The target was a PqqD family protein from Bacillota.

Target sequence: MKLKNEFITYNTDDRQIMVATDTKLFSGLVKSNETAAFIIDCLKEETDEDSIIEKMLQEYDAPREVIAKDVHLVIEKLKGINAIDA

Starting nanobody, numbered sequentially along the chain: QVQLVESGGGSVQAGGSLRLSCAASGSISSFSILAWFRQAPGKGREGVAVIDDGRPMTDAVKGRFTISQDNAKNTLYLQMNSLKPEDTAMYYCAAYTGKIGASIYIIPPSYLYWGQGTQVTVSS

The two are predicted to dock like this:
């Protein structure tokens, strides 16, 4: 799975805004905190949920179950706005 | 209820500059997200520039456009330089005034306040 090329991100130290360059896909805004932004940034390259979870475990001191729920939630929200090439 | 009114559009030759303004009826400093969008004929509306909680984000249009706000004048700006014919579009300002309560928050276009738009036409 990979984030569609039409979706572009704007970042600061602790947050991300995402918009589409073709609003036939999506014409609103996505605001993400630092953790969700990390997951979205992983999706800029071809990947899967397990690979993202492993990267998160290297960066965050949290239980795998918590990380896996967060990764799944972000991916499901992005699928809901048609932002992912599965 | 927030009202947004764009101005400063017009016709310009390629290579020229324009400054768009968006006057707000509410206190612009309290808005969570301010943005400029544009819509060219036959295309969808696309995001051009964003301010998040008073912080301009990285420019999406390759360094030619700069977003800013003046809280004392309650106005959002878009400075457009080195204009090209492909920049021809209706330009809209947009604002989100609600709270953000989640790690990832989808803001659909119906939750935004929108201006009526100002036309920018760039001739070759």
């Amino acid at each position: 799975m990979k984030l569609k090329n039409e979706f572009i991100t704007y970042n600061t130290d602790d947050r991300q805004i995402m918009v589409a360059t073709d609003t036939k896909l999506f014409s609103g805004l996505v605001k993400s905190n630092e953790t969700a932004a990390f997951i979205i940034d992983c999706l800029k390259e071809e990947t899967d949920e397990d690979s993202i979870i492993e990267k998160m475990l290297q960066e965050y001191d949290a239980p795998r179950e918590v990380i896996a729920k967060d990764v799944h939630l972000v991916i499901e929200k992005l699928k809901g706005i048609n932002a992912i090439d599965a | 209820q927030v009202q947004l009114v764009e101005s400063g559009g017009g016709s310009v030759q390629a290579g020229g500059s324009l400054r768009l303004s968006c006057a707000a009826s509410g206190s612009i400093s309290s808005f969570s997200i301010l943005a400029w969008f544009r819509q060219a004929p036959g295309k969808g509306r696309e995001g051009v520039a964003v301010i998040d909680d008073g912080r301009p984000m990285t420019d999406a249009v390759k360094g030619r456009f700069t977003i800013s706000q003046d809280n004392a004048k309650n106005t959002l700006y878009l400075q457009m330089n080195s204009l090209k014919p492909e920049d021809t579009a209706m330009y809209y300002c947009a604002a989100y005034t609600g709270k953000i309560g989640a790690s990832i928050y989808i803001i659909p276009p119906s939750y935004l306040y929108w201006g009526q738009g100002t036309q920018v036409t760039v001739s070759s």

All structures and effects on binding described here were computed, not measured.

## Design 1: Arg55 and Thr58

Editing the binder's arginine 55 to glutamate and threonine 58 to isoleucine, both in CDR2, was expected to enhance affinity greatly. Arg55 had paired with target Asp14 but sat near the like charge of target Arg15, whereas Glu55 formed a salt bridge with Arg15. Ile58 only grazed target Tyr10. Elsewhere, binder Lys43 gained a salt bridge to target Asp22, and binder Val48 and Val50 lost contact with Tyr10. Turning repulsion into attraction probably helped, though neither edit was tried alone. This design became the incumbent.

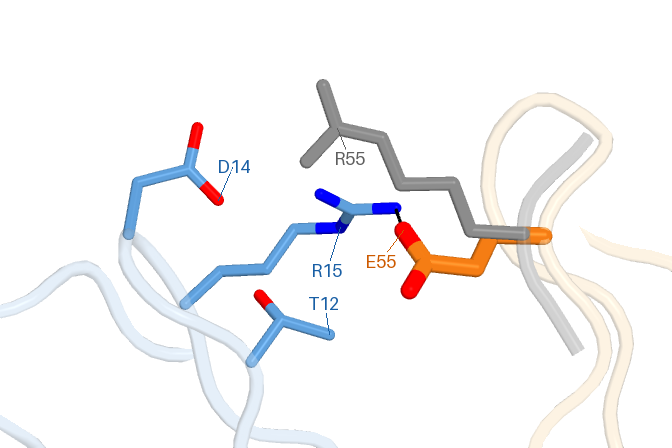
Arginine 55 (gray) to glutamate (orange), with target Thr12, Asp14 and Arg15 in blue. Only one of the repeated predictions is pictured each time, with dashes for its possible hydrogen bonds; the discussion ignores those that don't recur across predictions.

## Design 2: Ile104 and Ile107

With isoleucine 104 to leucine and isoleucine 107 to proline in CDR3, the modelled interface deteriorated sharply. Ile104 had nestled among target Val30, Val74, Lys77 and Leu78, while Ile107 had shared a backbone hydrogen bond with target Leu29. Proline lacks an amide hydrogen and may have disrupted that pairing, but the binder could not be placed reliably.

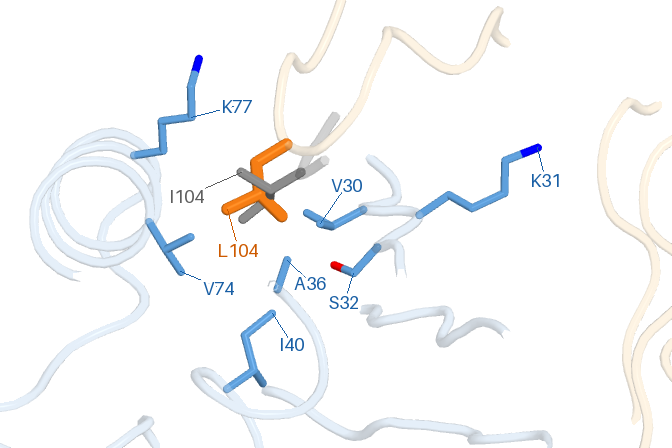
Isoleucine 104 to leucine, near target Val30, Val74 and Lys77.

## Design 3: Ile104 and Ile107

A large drop in affinity was predicted for isoleucine 104 to alanine with isoleucine 107 to methionine. No dependable model of the complex emerged. Alanine would fill less of the hydrophobic site by target Val30 and Val74, and flexible methionine might sit less snugly against target Leu29.

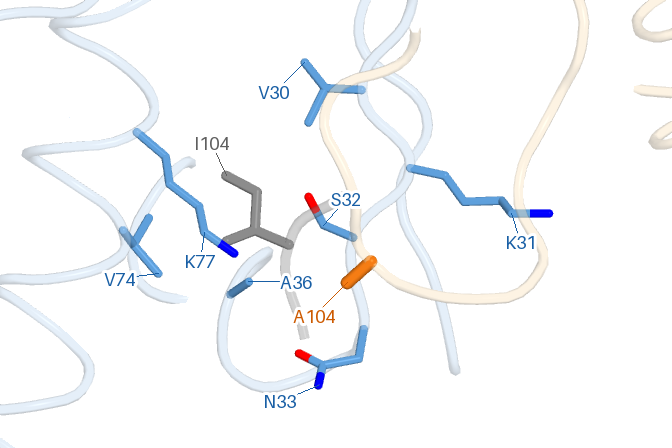
Isoleucine 104 to alanine, with target Val30, Ala36, Val74 and Lys77.

## Design 4: Asp53 and Ile107

Aspartate 53 to tryptophan in CDR2, together with isoleucine 107 to tryptophan, was expected to reduce affinity severely. The edits removed the charge that had paired with target Lys31 and added bulk at the position facing target Leu29. Either could have mattered, and the binding geometry was too uncertain to tell.

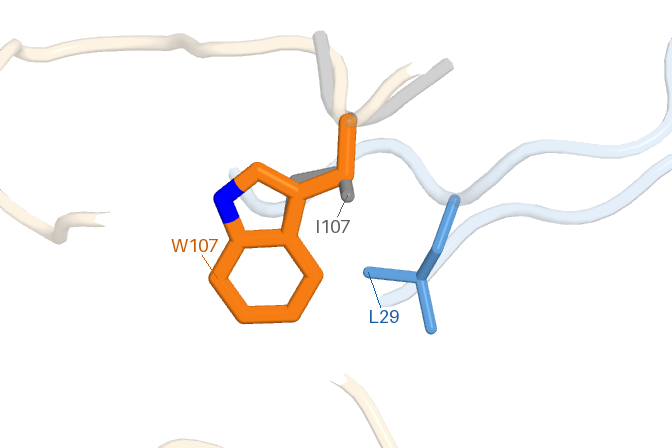
Isoleucine 107 to tryptophan, beside target Leu29.

## Design 5: Met57 and Ile100

Methionine 57 to tyrosine in CDR2 and isoleucine 100 to aspartate in CDR3 made the modelled interface much worse. Tyr57 kept methionine's contacts with target Tyr10, Thr12 and Ile17 but not Arg15, which also lost its salt bridge to binder Glu55. Ile100 had rested against target Lys31, yet Asp100 hardly reached it despite the complementary charge. These losses apparently outweighed a new hydrogen bond from the backbone of binder Ile104 to target Lys77.

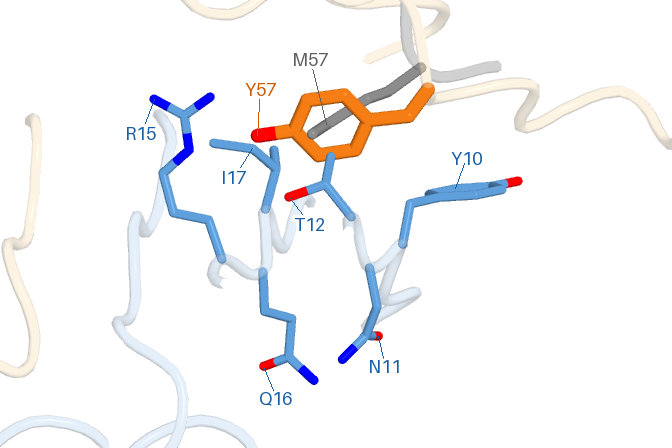
Methionine 57 to tyrosine, among target Tyr10, Thr12, Arg15 and Ile17.

## Design 6: Asp53 and Ile104

Aspartate 53 to phenylalanine plus isoleucine 104 to leucine lowered predicted affinity steeply. The binder's position became uncertain. Phenylalanine could not replace the salt bridge to target Lys31, and leucine's different branching may have fitted poorly by target Val30 and Val74.

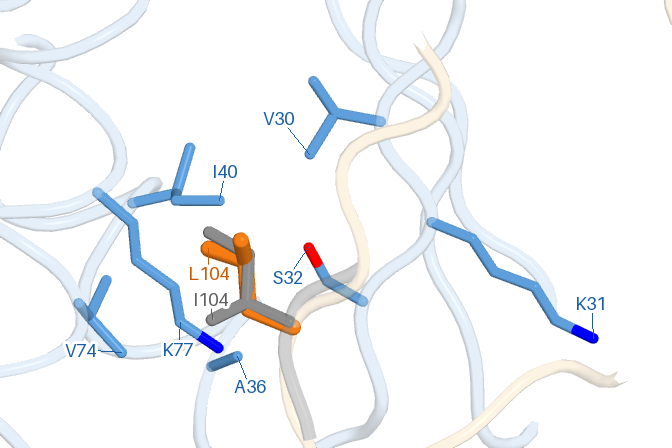
Isoleucine 104 to leucine, with target Val30, Ile40, Val74 and Lys77.

## Design 7: Ala102

With alanine 102 to proline in CDR3, the modelled interface improved. Neither residue made lasting contact with the target, and binder Lys43 lost its packing against target Asp22, so the contacts did not explain the gain. Proline may have stiffened the loop just ahead of the stretch that paired with the target's backbone. The edit joined the incumbent.

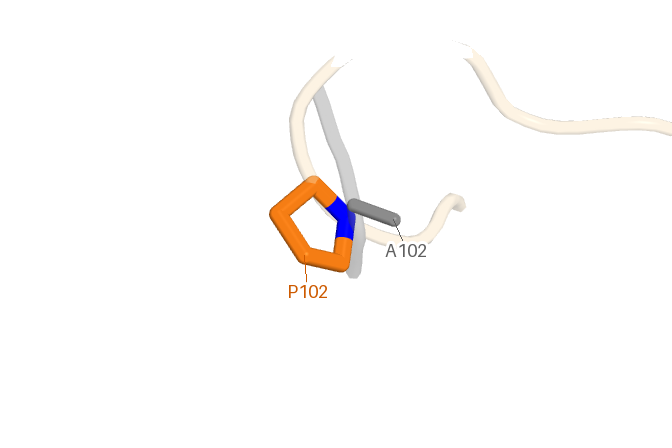
Alanine 102 to proline, with no target residue near enough to show.

## Design 8: Tyr105 and Pro109

The CDR3 edits tyrosine 105 to isoleucine and proline 109 to leucine were expected to reduce affinity strongly. Ile105 kept its backbone bond to target Lys31 and added packing there, while Leu109 gained a backbone bond to target Ser27. However, the binder's framework loosened: Phe37 and Arg45 lost contact with Ser27, and Gly47 with target Ala20. Local gains seemed to come at the expense of the wider fit.

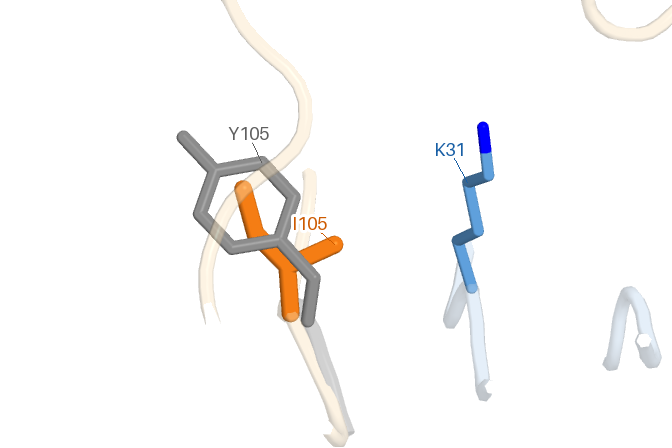
Tyrosine 105 to isoleucine, next to target Lys31.

## Design 9: Asp59 and Pro109

After aspartate 59 to methionine in CDR2 and proline 109 to asparagine, the modelled interface deteriorated badly. Asp59 had made no stable contact, whereas Pro109 had lain against target Ser27. Losing the proline was a plausible cause, but there was no trustworthy structure to confirm it.

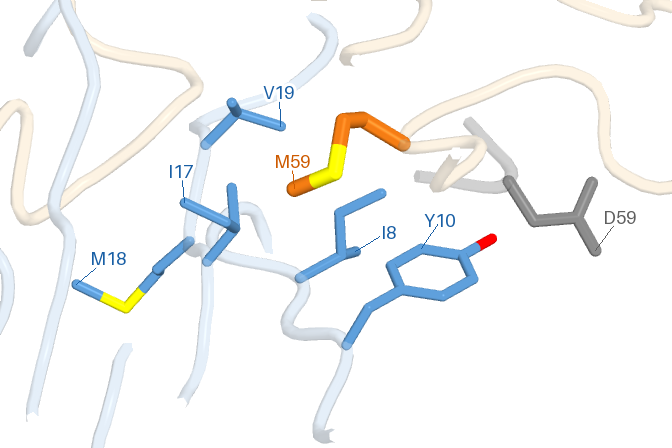
Aspartate 59 to methionine, overlaid on the earlier design's pose, near target Tyr10, Ile17 and Val19.

## Design 10: Pro109

On its own, proline 109 to glycine was expected to reduce affinity greatly. Gly109 traded packing against target Ser27 for a backbone hydrogen bond. Binder Phe37 and Arg45 again lost Ser27, and binder Ile58 lost its packing with target Tyr10. The rigid ring probably maintained a shape that let these other contacts form.

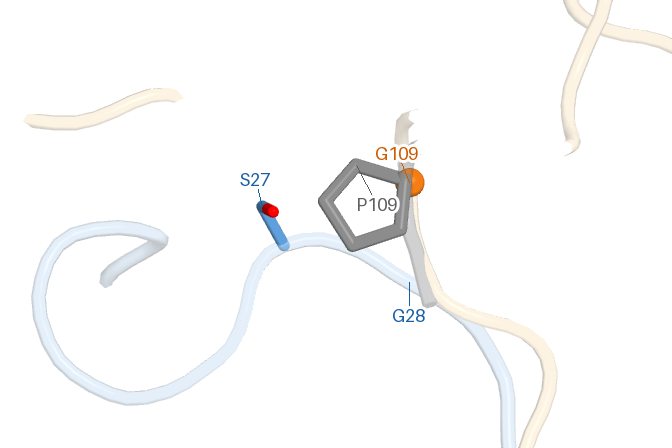
Proline 109 to glycine, beside target Ser27 and Gly28.

## Design 11: Asp53

Aspartate 53 to glutamate left predicted affinity essentially unchanged. In this incumbent, Asp53 only brushed target Arg15; the longer Glu53 leaned against it and formed a salt bridge with target Lys31. The added contacts brought no evident benefit, and Asp53 stayed.

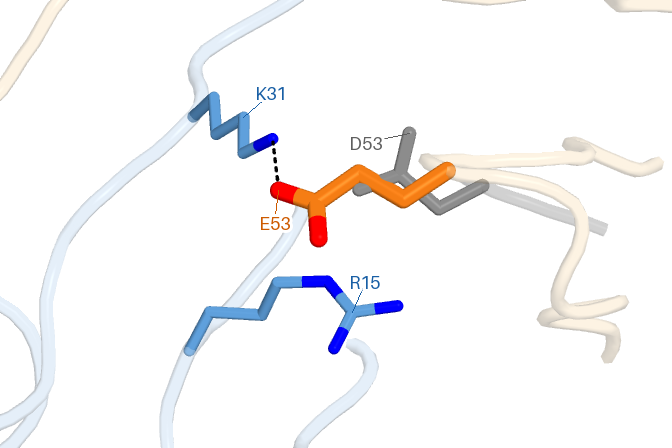
Aspartate 53 to glutamate, with target Arg15 and Lys31.

## Design 12: Ile58 and Pro109

Combining isoleucine 58 to phenylalanine with proline 109 to isoleucine caused a marked deterioration of the modelled interface. Ile58 had reached target Tyr10, Ile17 and Val19, but Phe58 kept only Tyr10. Ile109 gained a backbone bond to target Ser27, while binder Phe37, Glu46 and Gly47 lost contacts. The framework losses resembled those after other Pro109 edits, although both changes may have contributed.

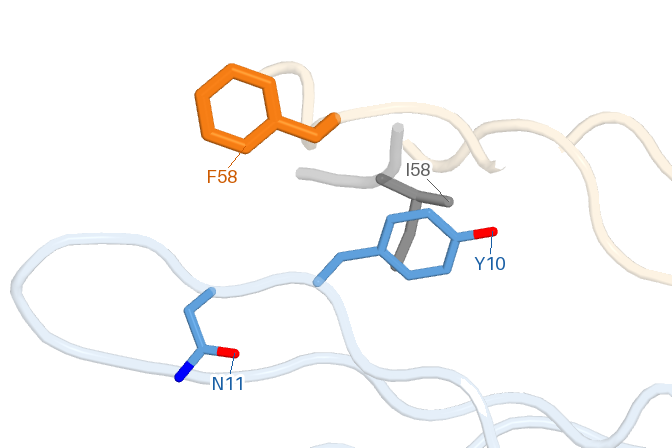
Isoleucine 58 to phenylalanine, with the old binder overlaid on the new pose, near target Tyr10 and Asn11.

## Design 13: Glu55

Glutamate 55 to alanine was expected to reduce affinity sharply. The salt bridge to target Arg15 gave way to a glancing contact. This single edit suggested that the acid itself was valuable, beyond the removal of the original arginine's repulsion.

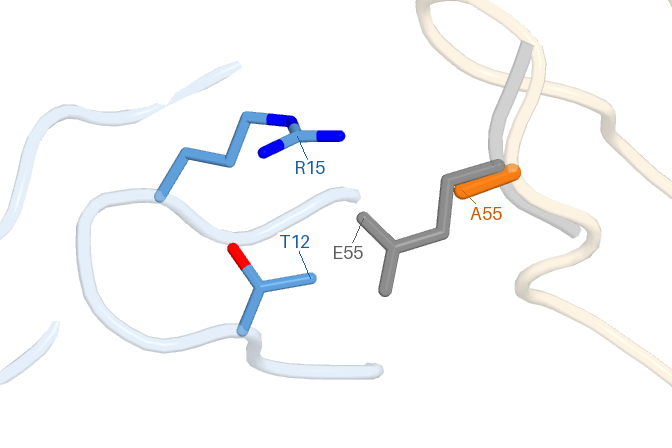
Glutamate 55 to alanine, near target Thr12 and Arg15.

## Design 14: Asp59 and Ser103

With aspartate 59 to serine and, in CDR3, serine 103 to proline, the modelled interface deteriorated greatly. Position 59 still made no steady contact. Pro103 kept the backbone hydrogen bond to target Asn33 and added packing against target Leu73, so the contacts left the decline unexplained.

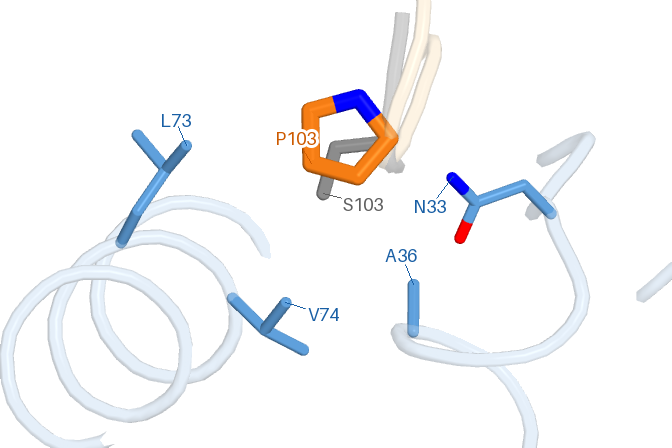
Serine 103 to proline, with target Asn33, Ala36, Leu73 and Val74.

## Design 15: Leu34 and Tyr111

Leucine 34 to alanine in CDR1 and tyrosine 111 to aspartate in CDR3 were expected to enhance affinity. Neither position consistently touched the target before or after, but neighbouring binder Ala35 now met target Leu29. An indirect adjustment of the binding surface was plausible, though it could not be assigned to either edit. Both entered the incumbent.

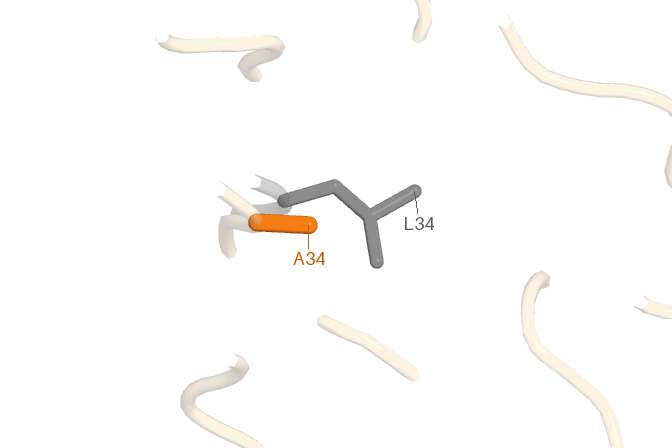
Leucine 34 to alanine, with no target residue within drawing distance.

## Design 16: Val50 and Ile107

Valine 50 to leucine in CDR2, paired with isoleucine 107 to proline, brought a steep fall in predicted affinity. Val50 had contacted target Ile17, and Ile107 target Leu29. As in every design that replaced Ile107, the complex could not be modelled with confidence, hinting that this position tolerated little change.

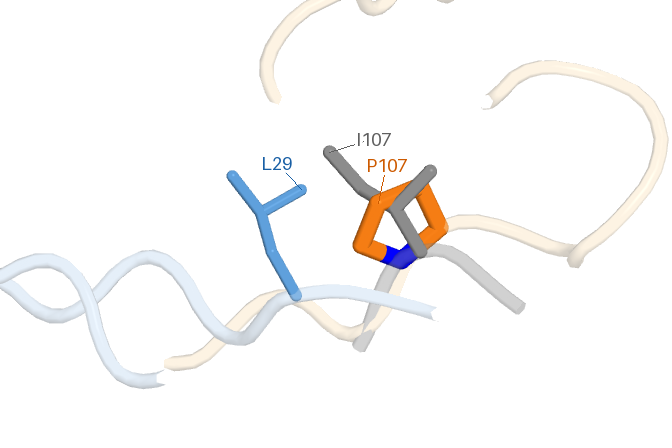
Isoleucine 107 to proline, next to target Leu29.

## Design 17: Met57 and Ile106

Following methionine 57 to glutamine and the CDR3 edit isoleucine 106 to methionine, the modelled interface deteriorated severely. Polar Gln57 made only faint contacts where methionine had fitted against target Tyr10, Thr12, Arg15 and Ile17. Met106 retained target Val30 and Ile81 but exchanged Phe26 for Lys77 and Leu78. Binder Ala35, Phe37 and Asp52 also lost contacts, and either edit could have been responsible.

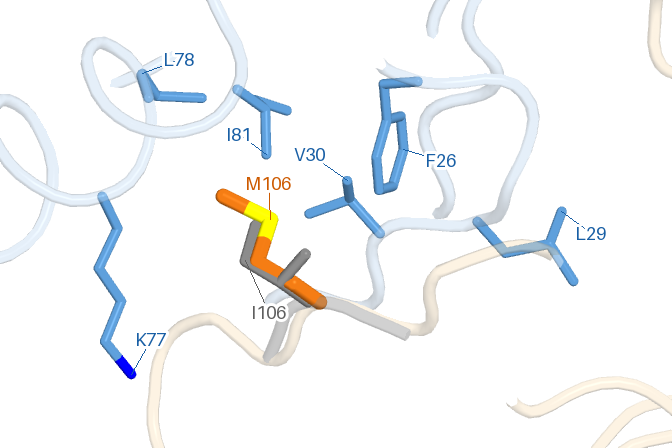
Isoleucine 106 to methionine, among target Phe26, Val30, Lys77, Leu78 and Ile81.

## Design 18: Met57

Methionine 57 to tyrosine, this time alone, was expected to reduce affinity strongly. Tyr57 still touched target Tyr10, Thr12 and Ile17, and replaced packing against Arg15 with a hydrogen bond. Binder Phe37, Lys43 and Arg45 lost their respective contacts with target Gly28, Asp22 and Ser27, perhaps because the rigid ring shifted how the binder sat. The incumbent kept Met57.

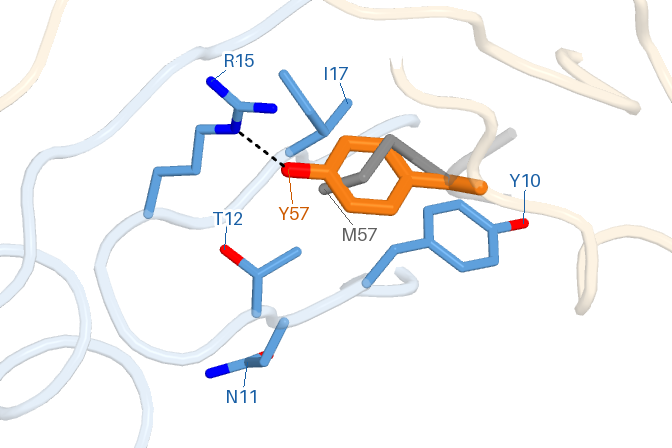
Methionine 57 to tyrosine, with target Tyr10, Asn11, Thr12, Arg15 and Ile17.

## The resulting binder

Design 15 was the best overall, with a modelled interface far better than the starting one. It carried arginine 55 to glutamate, threonine 58 to isoleucine, alanine 102 to proline, leucine 34 to alanine and tyrosine 111 to aspartate.

Final sequence: QVQLVESGGGSVQAGGSLRLSCAASGSISSFSIAAWFRQAPGKGREGVAVIDDGEPMIDAVKGRFTISQDNAKNTLYLQMNSLKPEDTAMYYCAAYTGKIGPSIYIIPPSDLYWGQGTQVTVSS

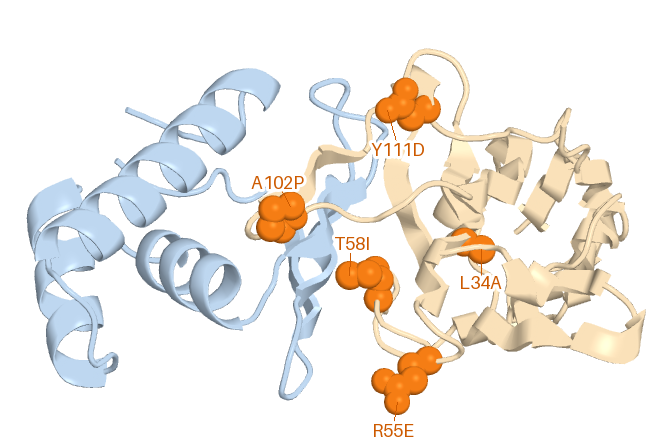
The final complex, with the target pale blue, the binder pale orange and the edited side chains as orange spheres.

The predictions favored a CDR3 whose backbone at Ser103, Tyr105 and Ile107 paired with target Asn33, Lys31 and Leu29. Branched hydrophobic side chains completed the fit: Ile104 by target Val30, Val74 and Leu78, Ile106 by Phe26 and Ile81, and Ile107 on Leu29. Designs replacing these isoleucines fared poorly, though each carried another edit too.

In CDR2, they favored an acid at 55 facing target Arg15, flexible, nonpolar methionine at 57 and, less certainly, isoleucine at 58 against target Ile17 and Val19. Binder Asp52, never edited, bridged target Arg15 and Lys31. Proline suited binder positions 102 and 109, probably by shaping the loop, and Ala34 with Asp111 helped as a pair.

The predictions argued against removing the charge at 55, placing tyrosine at 57 or replacing Pro109, and against accepting a new local hydrogen bond at the cost of the framework contacts made by Phe37, Lys43, Arg45 and Gly47.